# Nanobody design review: a prevent-host-death family antitoxin

The target was a bacterial type II toxin-antitoxin system prevent-host-death family antitoxin.

Target sequence: MDQLEHAARRGQRVALSRRGSEFVVVALRVTAQDRHDVLIGRLPMTGEELTFRLDQIDSFQVVG

Starting nanobody, numbered sequentially along the chain: QVQLVESGGGVVQPGRSLRLSCAASGFNGVIENMGWYRQAPGKQRELVARIKKFSGKANYADSVKGRFTISRDNSKNTMYLQMNSLKPEDTAVYYCAARAIYSGSRAKEHWGQGTQVTVSS

Here is the predicted structure of the unmutated complex.
């Protein structure tokens, strides 16, 4: 189980960079969607779910 | 320590098959994809096939479509390249590669040392 899958199972927040843009989300799951490997996360402020393609993530940090 | 170790290379006649293996160890990050690259003498290294971890989506170079199949065995942390109908043009050193994303650092590409495939009469 990789670190993103682990964070999702624990409901941890992840700070990530996608193509130079930074996001902080609650990690929900790592899965396949539309032929891409993705991280599904929720914005803490709005509850909106976002999809991040793993091939577009430059870095991440589990922040709690 | 991250390691990618290739095996299964050799000398074969045209029309025959080989199966390459890549054993991955020491990864504590997120493997975004794994793949095979090859480099013939005097040529640039080129992508042969790539596979995603979760979707299993594979992408192939046009020159190998229909002849080569990439696959993963997640239980053994091993990637394979089945090479059928080999041609002399497939002669090259074949490298296993992986793109990994690490907590607290930027994504990195890791490379094996390569295995030689020679197709000749």
């Amino acid at each position: 189980m990789d670190q993103l899958e682990h964070a999702a199972r624990r409901g941890q927040r992840v700070a990530l960079s996608r193509r130079g843009s930074e996001f902080v989300v609650v990690a929900l799951r790592v899965t396949a969607q539309d032929r891409h490997d993705v991280l599904i996360g929720r914005l803490p402020m709005t509850g909106e779910e976002l999809t991040f393609r793993l091939d577009q993530i430059d870095s991440f940090q589990v922040v709690g | 320590q991250v390691q990618l170790v290739e095996s299964g290379g050799g000398v074969v006649q045209p029309g025959r098959s080989l199966r390459l293996s890549c054993a991955a160890s020491g990864f504590n990050g997120v493997i975004e994809n794994m793949g095979w690259y090859r480099q013939a003498p005097g040529k640039q290294r080129e992508l042969v096939a790539r596979i995603k971890k979760f979707s299993g989506k594979a992408n192939y170079a046009d020159s190998v479509k229909g002849r080569f199949t990439i696959s993963r065995d997640n239980s053994k942390n091993t990637m394979y390249l089945q090479m059928n109908s080999l041609k002399p043009e497939d002669t090259a050193v074949y490298y296993c590669a992986a793109r990994a994303i690490y907590s607290g650092s930027r994504a990195k590409e890791h490379w094996g040392q390569g295995t030689q495939v020679t197709v000749s009469s």

All structures and binding outcomes here were predicted by computation, not measured.

## Round 1: K53E

The first mutation, K53E in CDR2, left predicted binding about the same. It reversed a charge, but neither the variant nor the starting design could be placed reliably on the target, so there were no contacts to compare. The starting design remained the current lead.

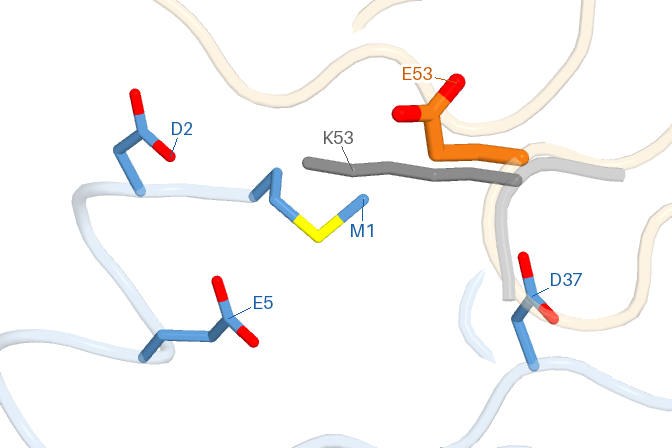
K53E, with the old side chain in gray, the new one in orange, and target Met1, Asp2, Glu5 and Asp37 in blue. Only one of the repeated predictions is pictured each time, with dashes for its possible hydrogen bonds; the description keeps to bonds found in a majority of the models.

## Round 2: G29K and A107D

With G29K in CDR1 and A107D in CDR3, predicted binding came out weaker than for the current lead. Both mutations replaced small, neutral residues with larger, charged ones. Without a dependable model of either complex, the loss could not be traced to a contact or to one mutation. Neither was kept.

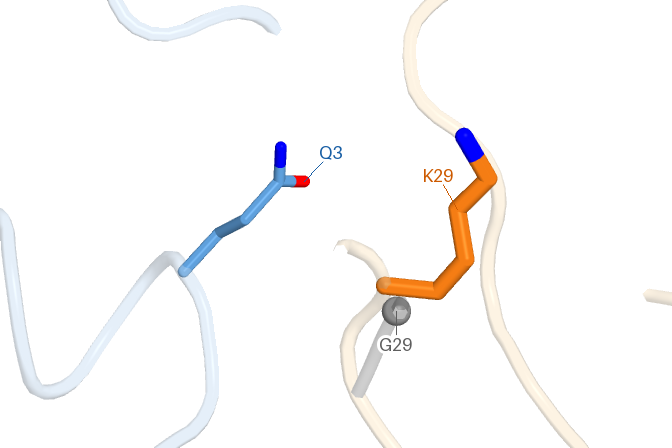
G29K, shown with target Gln3.

## Round 3: K53R and R106G

In the variant carrying K53R and R106G, predicted recognition of the target was essentially unchanged. The first mutation preserved a positive charge in CDR2, while the second removed one from CDR3 and allowed more backbone freedom. The binding orientation remained uncertain, and the current lead stayed.

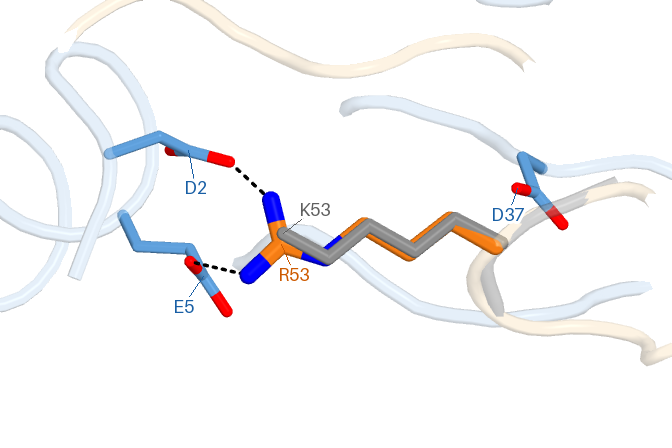
K53R, shown with target Asp2, Glu5 and Asp37.

## Round 4: N28Y and V30R

Next came N28Y and V30R, which together hurt predicted binding. They added an aromatic ring and a long, positive side chain to CDR1. Neither complex was modelled with enough certainty to show whether bulk or charge mattered, and the pair was dropped.

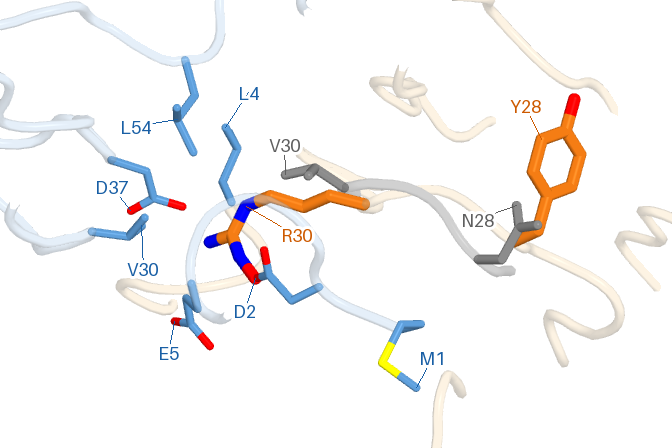
N28Y and V30R, with target residues including Asp2, Leu4, Glu5 and Leu54.

## Round 5: I101P and Y102K

With I101P and Y102K, computed binding was weaker than for the current lead. CDR3 exchanged two largely hydrophobic residues for a backbone-restricting proline and a charged lysine. Lost nonpolar surface or an altered loop shape could have been responsible, but no reliable contacts were available to check either idea. The starting design was retained.

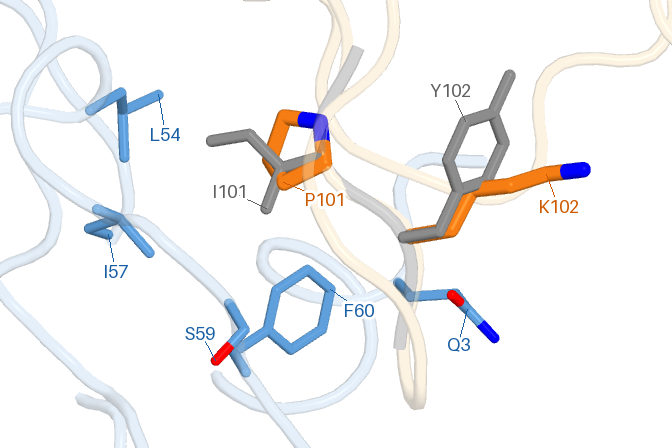
I101P and Y102K, with target Gln3, Leu54, Ile57, Ser59 and Phe60.

## Round 6: K52H and K53N

In the variant with K52H and K53N, predicted recognition was about level with the current lead. Unlike the lead, this variant could be placed on the target: in CDR2, His52 grazed target Asp37, and Asn53 made a backbone hydrogen bond to the same residue. These contacts brought no evident advantage, so both lysines stayed.

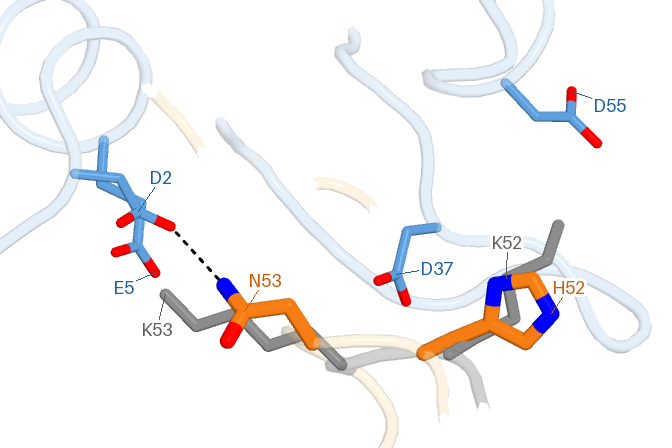
K52H and K53N, with target Asp2, Glu5, Asp37 and Asp55.

## Round 7: S55Q and I101L

The next pair, S55Q in CDR2 and I101L in CDR3, helped predicted binding. The starting design had offered no trustworthy contacts at either position. In the variant, binder Gln55 lay against target Arg35 and hydrogen-bonded to its backbone, while binder Leu101 nestled against target Ile57 and Phe60.

Leucine branches farther from the backbone than isoleucine, which may have suited that hydrophobic patch, although neither mutation was tested alone. Both were carried forward in the new lead.

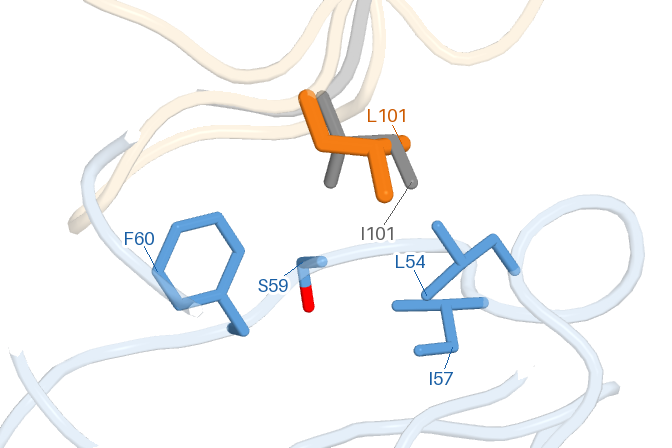
I101L, with target Leu54, Ile57, Ser59 and Phe60.

## Round 8: F54Y

With F54Y in CDR2, predicted binding came out stronger than for the current lead. Binder Phe54 had rested on target Val30, Thr31 and Asp37, with a backbone hydrogen bond to Asp37. Tyr54 kept all of this, extended the packing to target Glu5 and Ala32, and hydrogen-bonded to Glu5. Elsewhere, binder Gln55 gained a backbone hydrogen bond to target Asp37, and binder Asn28 lost its own to target Gln3.

The likely benefit was a hydroxyl that could reach a carboxylate while the ring stayed seated. This variant became the current lead.

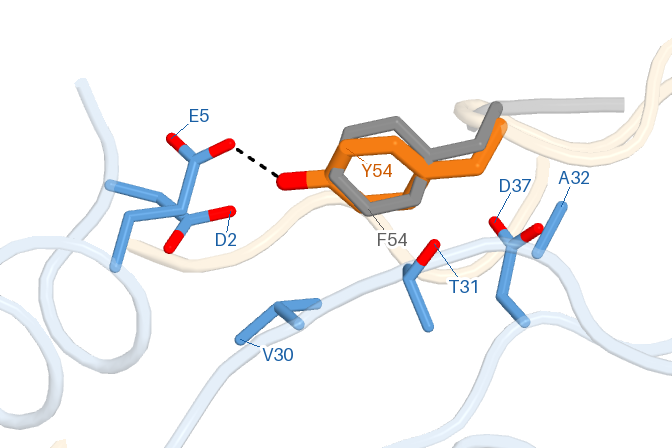
F54Y, with target Asp2, Glu5, Val30, Thr31, Ala32 and Asp37.

## Round 9: Y54K

In the Y54K variant, predicted recognition of the target was poorer. Binder Lys54 replaced the tyrosine's hydrogen bond and packing at target Glu5 with a salt bridge, and still touched target Val30, Thr31, Ala32 and Asp37. Binder Gln55 lost contact with target His36, while binder Asn28 recovered its bond to target Gln3.

A flexible lysine probably covered this surface less effectively than a flat ring, and the charge pairing apparently did not compensate. Tyr54 was kept.

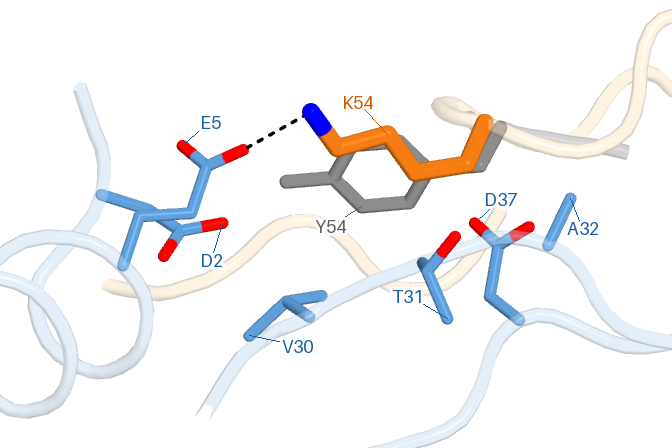
Y54K, with target Asp2, Glu5, Val30, Thr31, Ala32 and Asp37.

## Round 10: S105D

Turning to CDR3, S105D hurt predicted binding. Serine and aspartate alike only skimmed target Asp58, Ser59 and Phe60, so the direct contacts did not explain the result. Elsewhere, binder Asn28 again bonded to target Gln3, and binder Gln55 left target His36. A new negative charge near target Asp58 may have been unfavorable. The current lead kept Ser105.

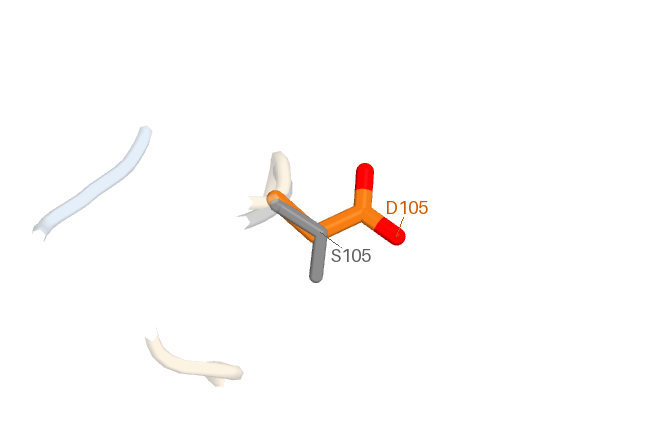
S105D, with no target residue near enough to be drawn.

## Round 11: E32V and K53H

With E32V in CDR1 and K53H in CDR2, modelled binding was weaker than for the current lead. Binder Val32 preserved the glutamate's packing against target Leu54 and Asp55 and removed a like-charge approach to Asp55. Binder His53 kept the backbone hydrogen bond to target Asp37 but lost the lysine's salt bridges to target Asp2 and Glu5.

Binder Tyr54 also shifted from target Thr31 and Ala32 toward Asp2 and Leu54, and binder Arg99 lost its hydrogen bond to the backbone of target Leu54. Any of these losses could have outweighed the relief of repulsion. Neither mutation was kept.

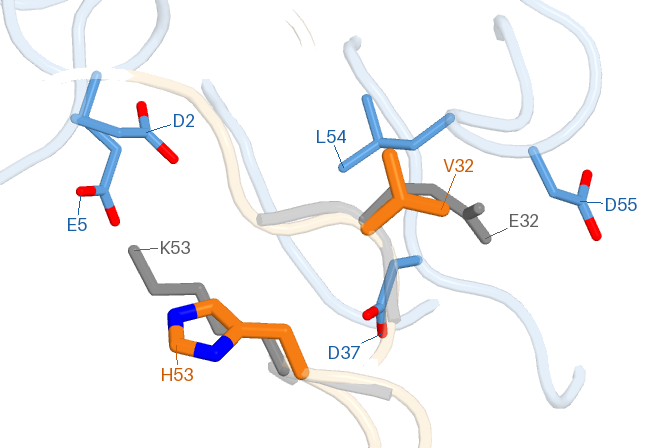
E32V and K53H, with target Asp2, Glu5, Asp37, Leu54 and Asp55.

## Round 12: Q55F and S105G

In the variant with Q55F and S105G, computed recognition was poorer. Binder Gln55 had packed against target Arg35 and His36; Phe55 lay against Ala32 and Arg35 instead, retaining the backbone hydrogen bond to target Asp37. Binder Gly105 remained as peripheral as the serine, and binder Tyr54 gained a hydrogen bond to target Asp2.

A bulky nonpolar ring may have suited the polar surroundings poorly, or glycine may have loosened CDR3. The round could not separate these possibilities, and the current lead stood.

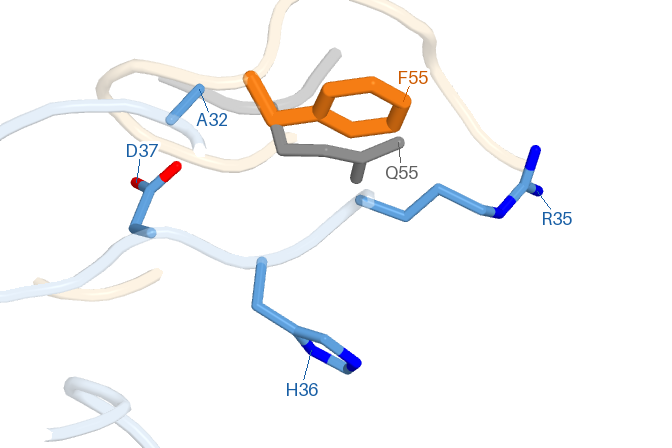
Q55F, with target Ala32, Arg35, His36 and Asp37.

## Round 13: Q55S and A107P

Then came Q55S and A107P, which helped predicted binding greatly. Restoring the starting serine at binder position 55 gave up contact with target His36 but kept the packing against Arg35 and the backbone hydrogen bond to Asp37. It also added hydrogen bonds to target Asp37 and the Arg35 backbone. In CDR3, Pro107, which has no amide hydrogen, lost the alanine's backbone-to-backbone hydrogen bond with target Asp58 and only brushed that residue.

Elsewhere, binder Asn28 paired backbones with target Gln3, binder Lys57 no longer held its charge close to target Arg35, and binder Lys53 lost its salt bridges. The short serine may have fitted the polar site more closely, and proline may have stiffened CDR3, but their effects were not isolated. Both entered the new lead.

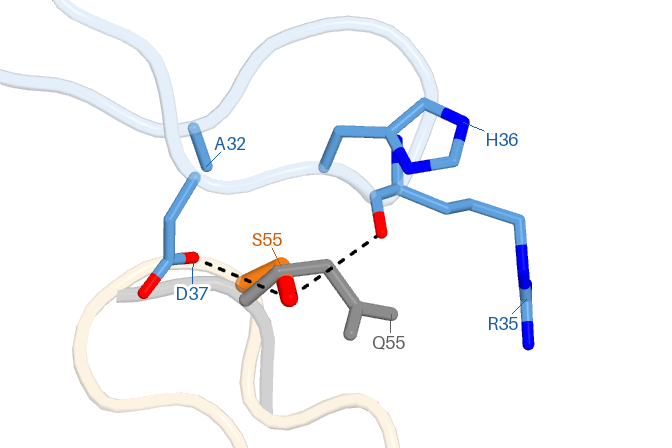
Q55S, with target Ala32, Arg35, His36 and Asp37.

## Round 14: K53R and Y54F

With K53R and Y54F, predicted binding came out far weaker than for the current lead. Binder Arg53 gained a salt bridge to target Asp2, and both positions kept their backbone hydrogen bonds to target Asp37. Binder Phe54 retained the ring's packing but lost the hydrogen bond to target Glu5.

Given round 8, the missing hydroxyl was the likelier cause, though arginine may have contributed. Both mutations were discarded.

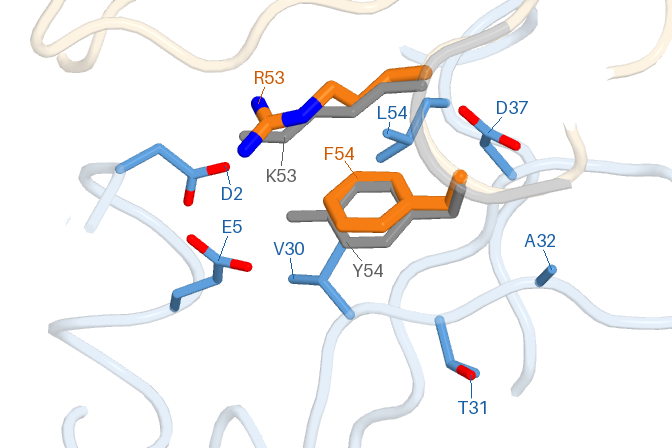
K53R and Y54F, with target residues including Asp2, Glu5, Val30 and Asp37.

## Round 15: E32H

In the E32H variant, predicted recognition was far poorer. Binder His32 still lay against target Leu54 and Asp55, removed the like-charge pairing, and added a hydrogen bond to the Leu54 backbone. Binder Lys53 also regained a salt bridge with target Glu5.

These changes looked favorable and did not account for the large loss. The current lead kept Glu32.

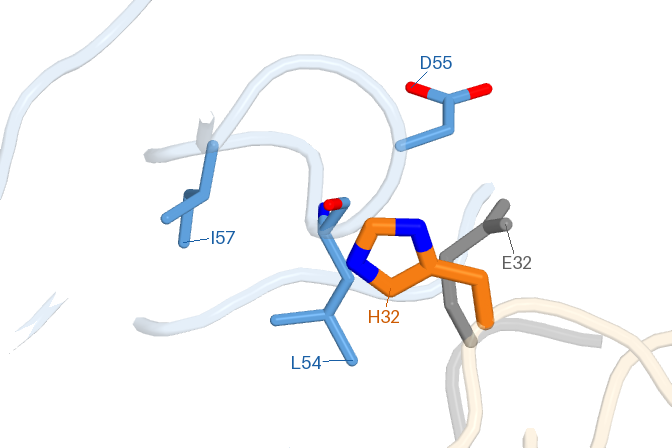
E32H, with target Leu54, Asp55 and Ile57.

## Round 16: K52M and Y54F

The pairing of K52M and Y54F hurt predicted binding severely. Binder Lys52 had formed a salt bridge with target Asp55, whereas the neutral Met52 merely grazed target Asp37. Binder Phe54 touched target Glu5 but could not hydrogen-bond to it, and binder Lys53 gained a salt bridge to target Asp2.

The lost polar interactions probably drove the decline, although the share due to K52M remained unknown. The current lead was unchanged.

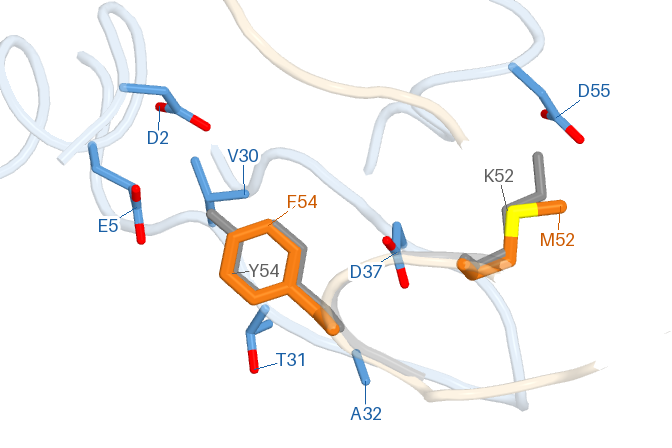
K52M and Y54F, with target residues including Glu5, Val30, Asp37 and Asp55.

## The best design and what the target wants

The round 13 variant ranked best overall, with a confidently modelled interface and far better predicted binding than the start. It differed from the start by F54Y, I101L and A107P.

Final sequence: QVQLVESGGGVVQPGRSLRLSCAASGFNGVIENMGWYRQAPGKQRELVARIKKYSGKANYADSVKGRFTISRDNSKNTMYLQMNSLKPEDTAVYYCAARALYSGSRPKEHWGQGTQVTVSS

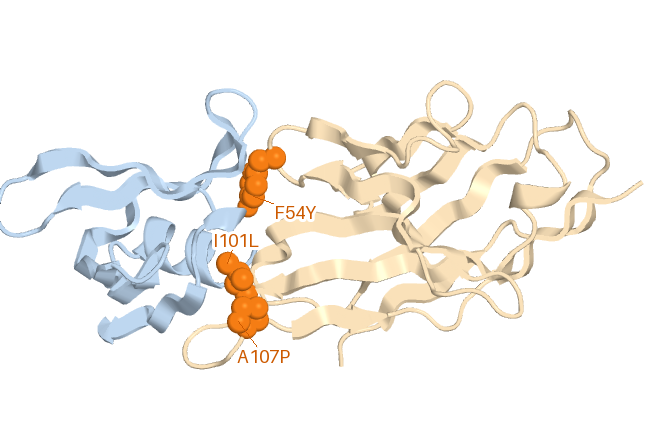
The final complex, with the target in pale blue, the binder in pale orange, and side chains that differ from the start as orange spheres.

In CDR2, the predictions favored tyrosine at position 54, with its ring against target Val30, Thr31, Ala32 and Asp37 and its hydroxyl reaching Glu5. Single mutations supported this preference directly. Paired mutations suggested a small hydrogen-bonding residue, serine, at binder position 55 beside target Arg35 and Asp37, and a positive lysine at binder position 52 opposite target Asp55. The backbone of binder residues 53 to 55 also held target Asp37, whereas salt bridges from Lys53 appeared dispensable.

In CDR3, the favored design set hydrophobic Leu101 against target Ile57 and Phe60 and carried proline at 107, though each arrived with another mutation. Binder Ser103 and Gly104 hydrogen-bonded to the target backbone at Val62 and Phe60, respectively. In CDR1, Asn28 paired backbones with target Gln3, and nonpolar Val30 met target Asp2, Leu4 and Phe60.

The predictions argued against phenylalanine or lysine at binder position 54, aspartate at 105 and histidine at 32. They favored keeping binder Glu32 despite its closeness to target Asp55, since both variants that removed this apparent repulsion fared worse.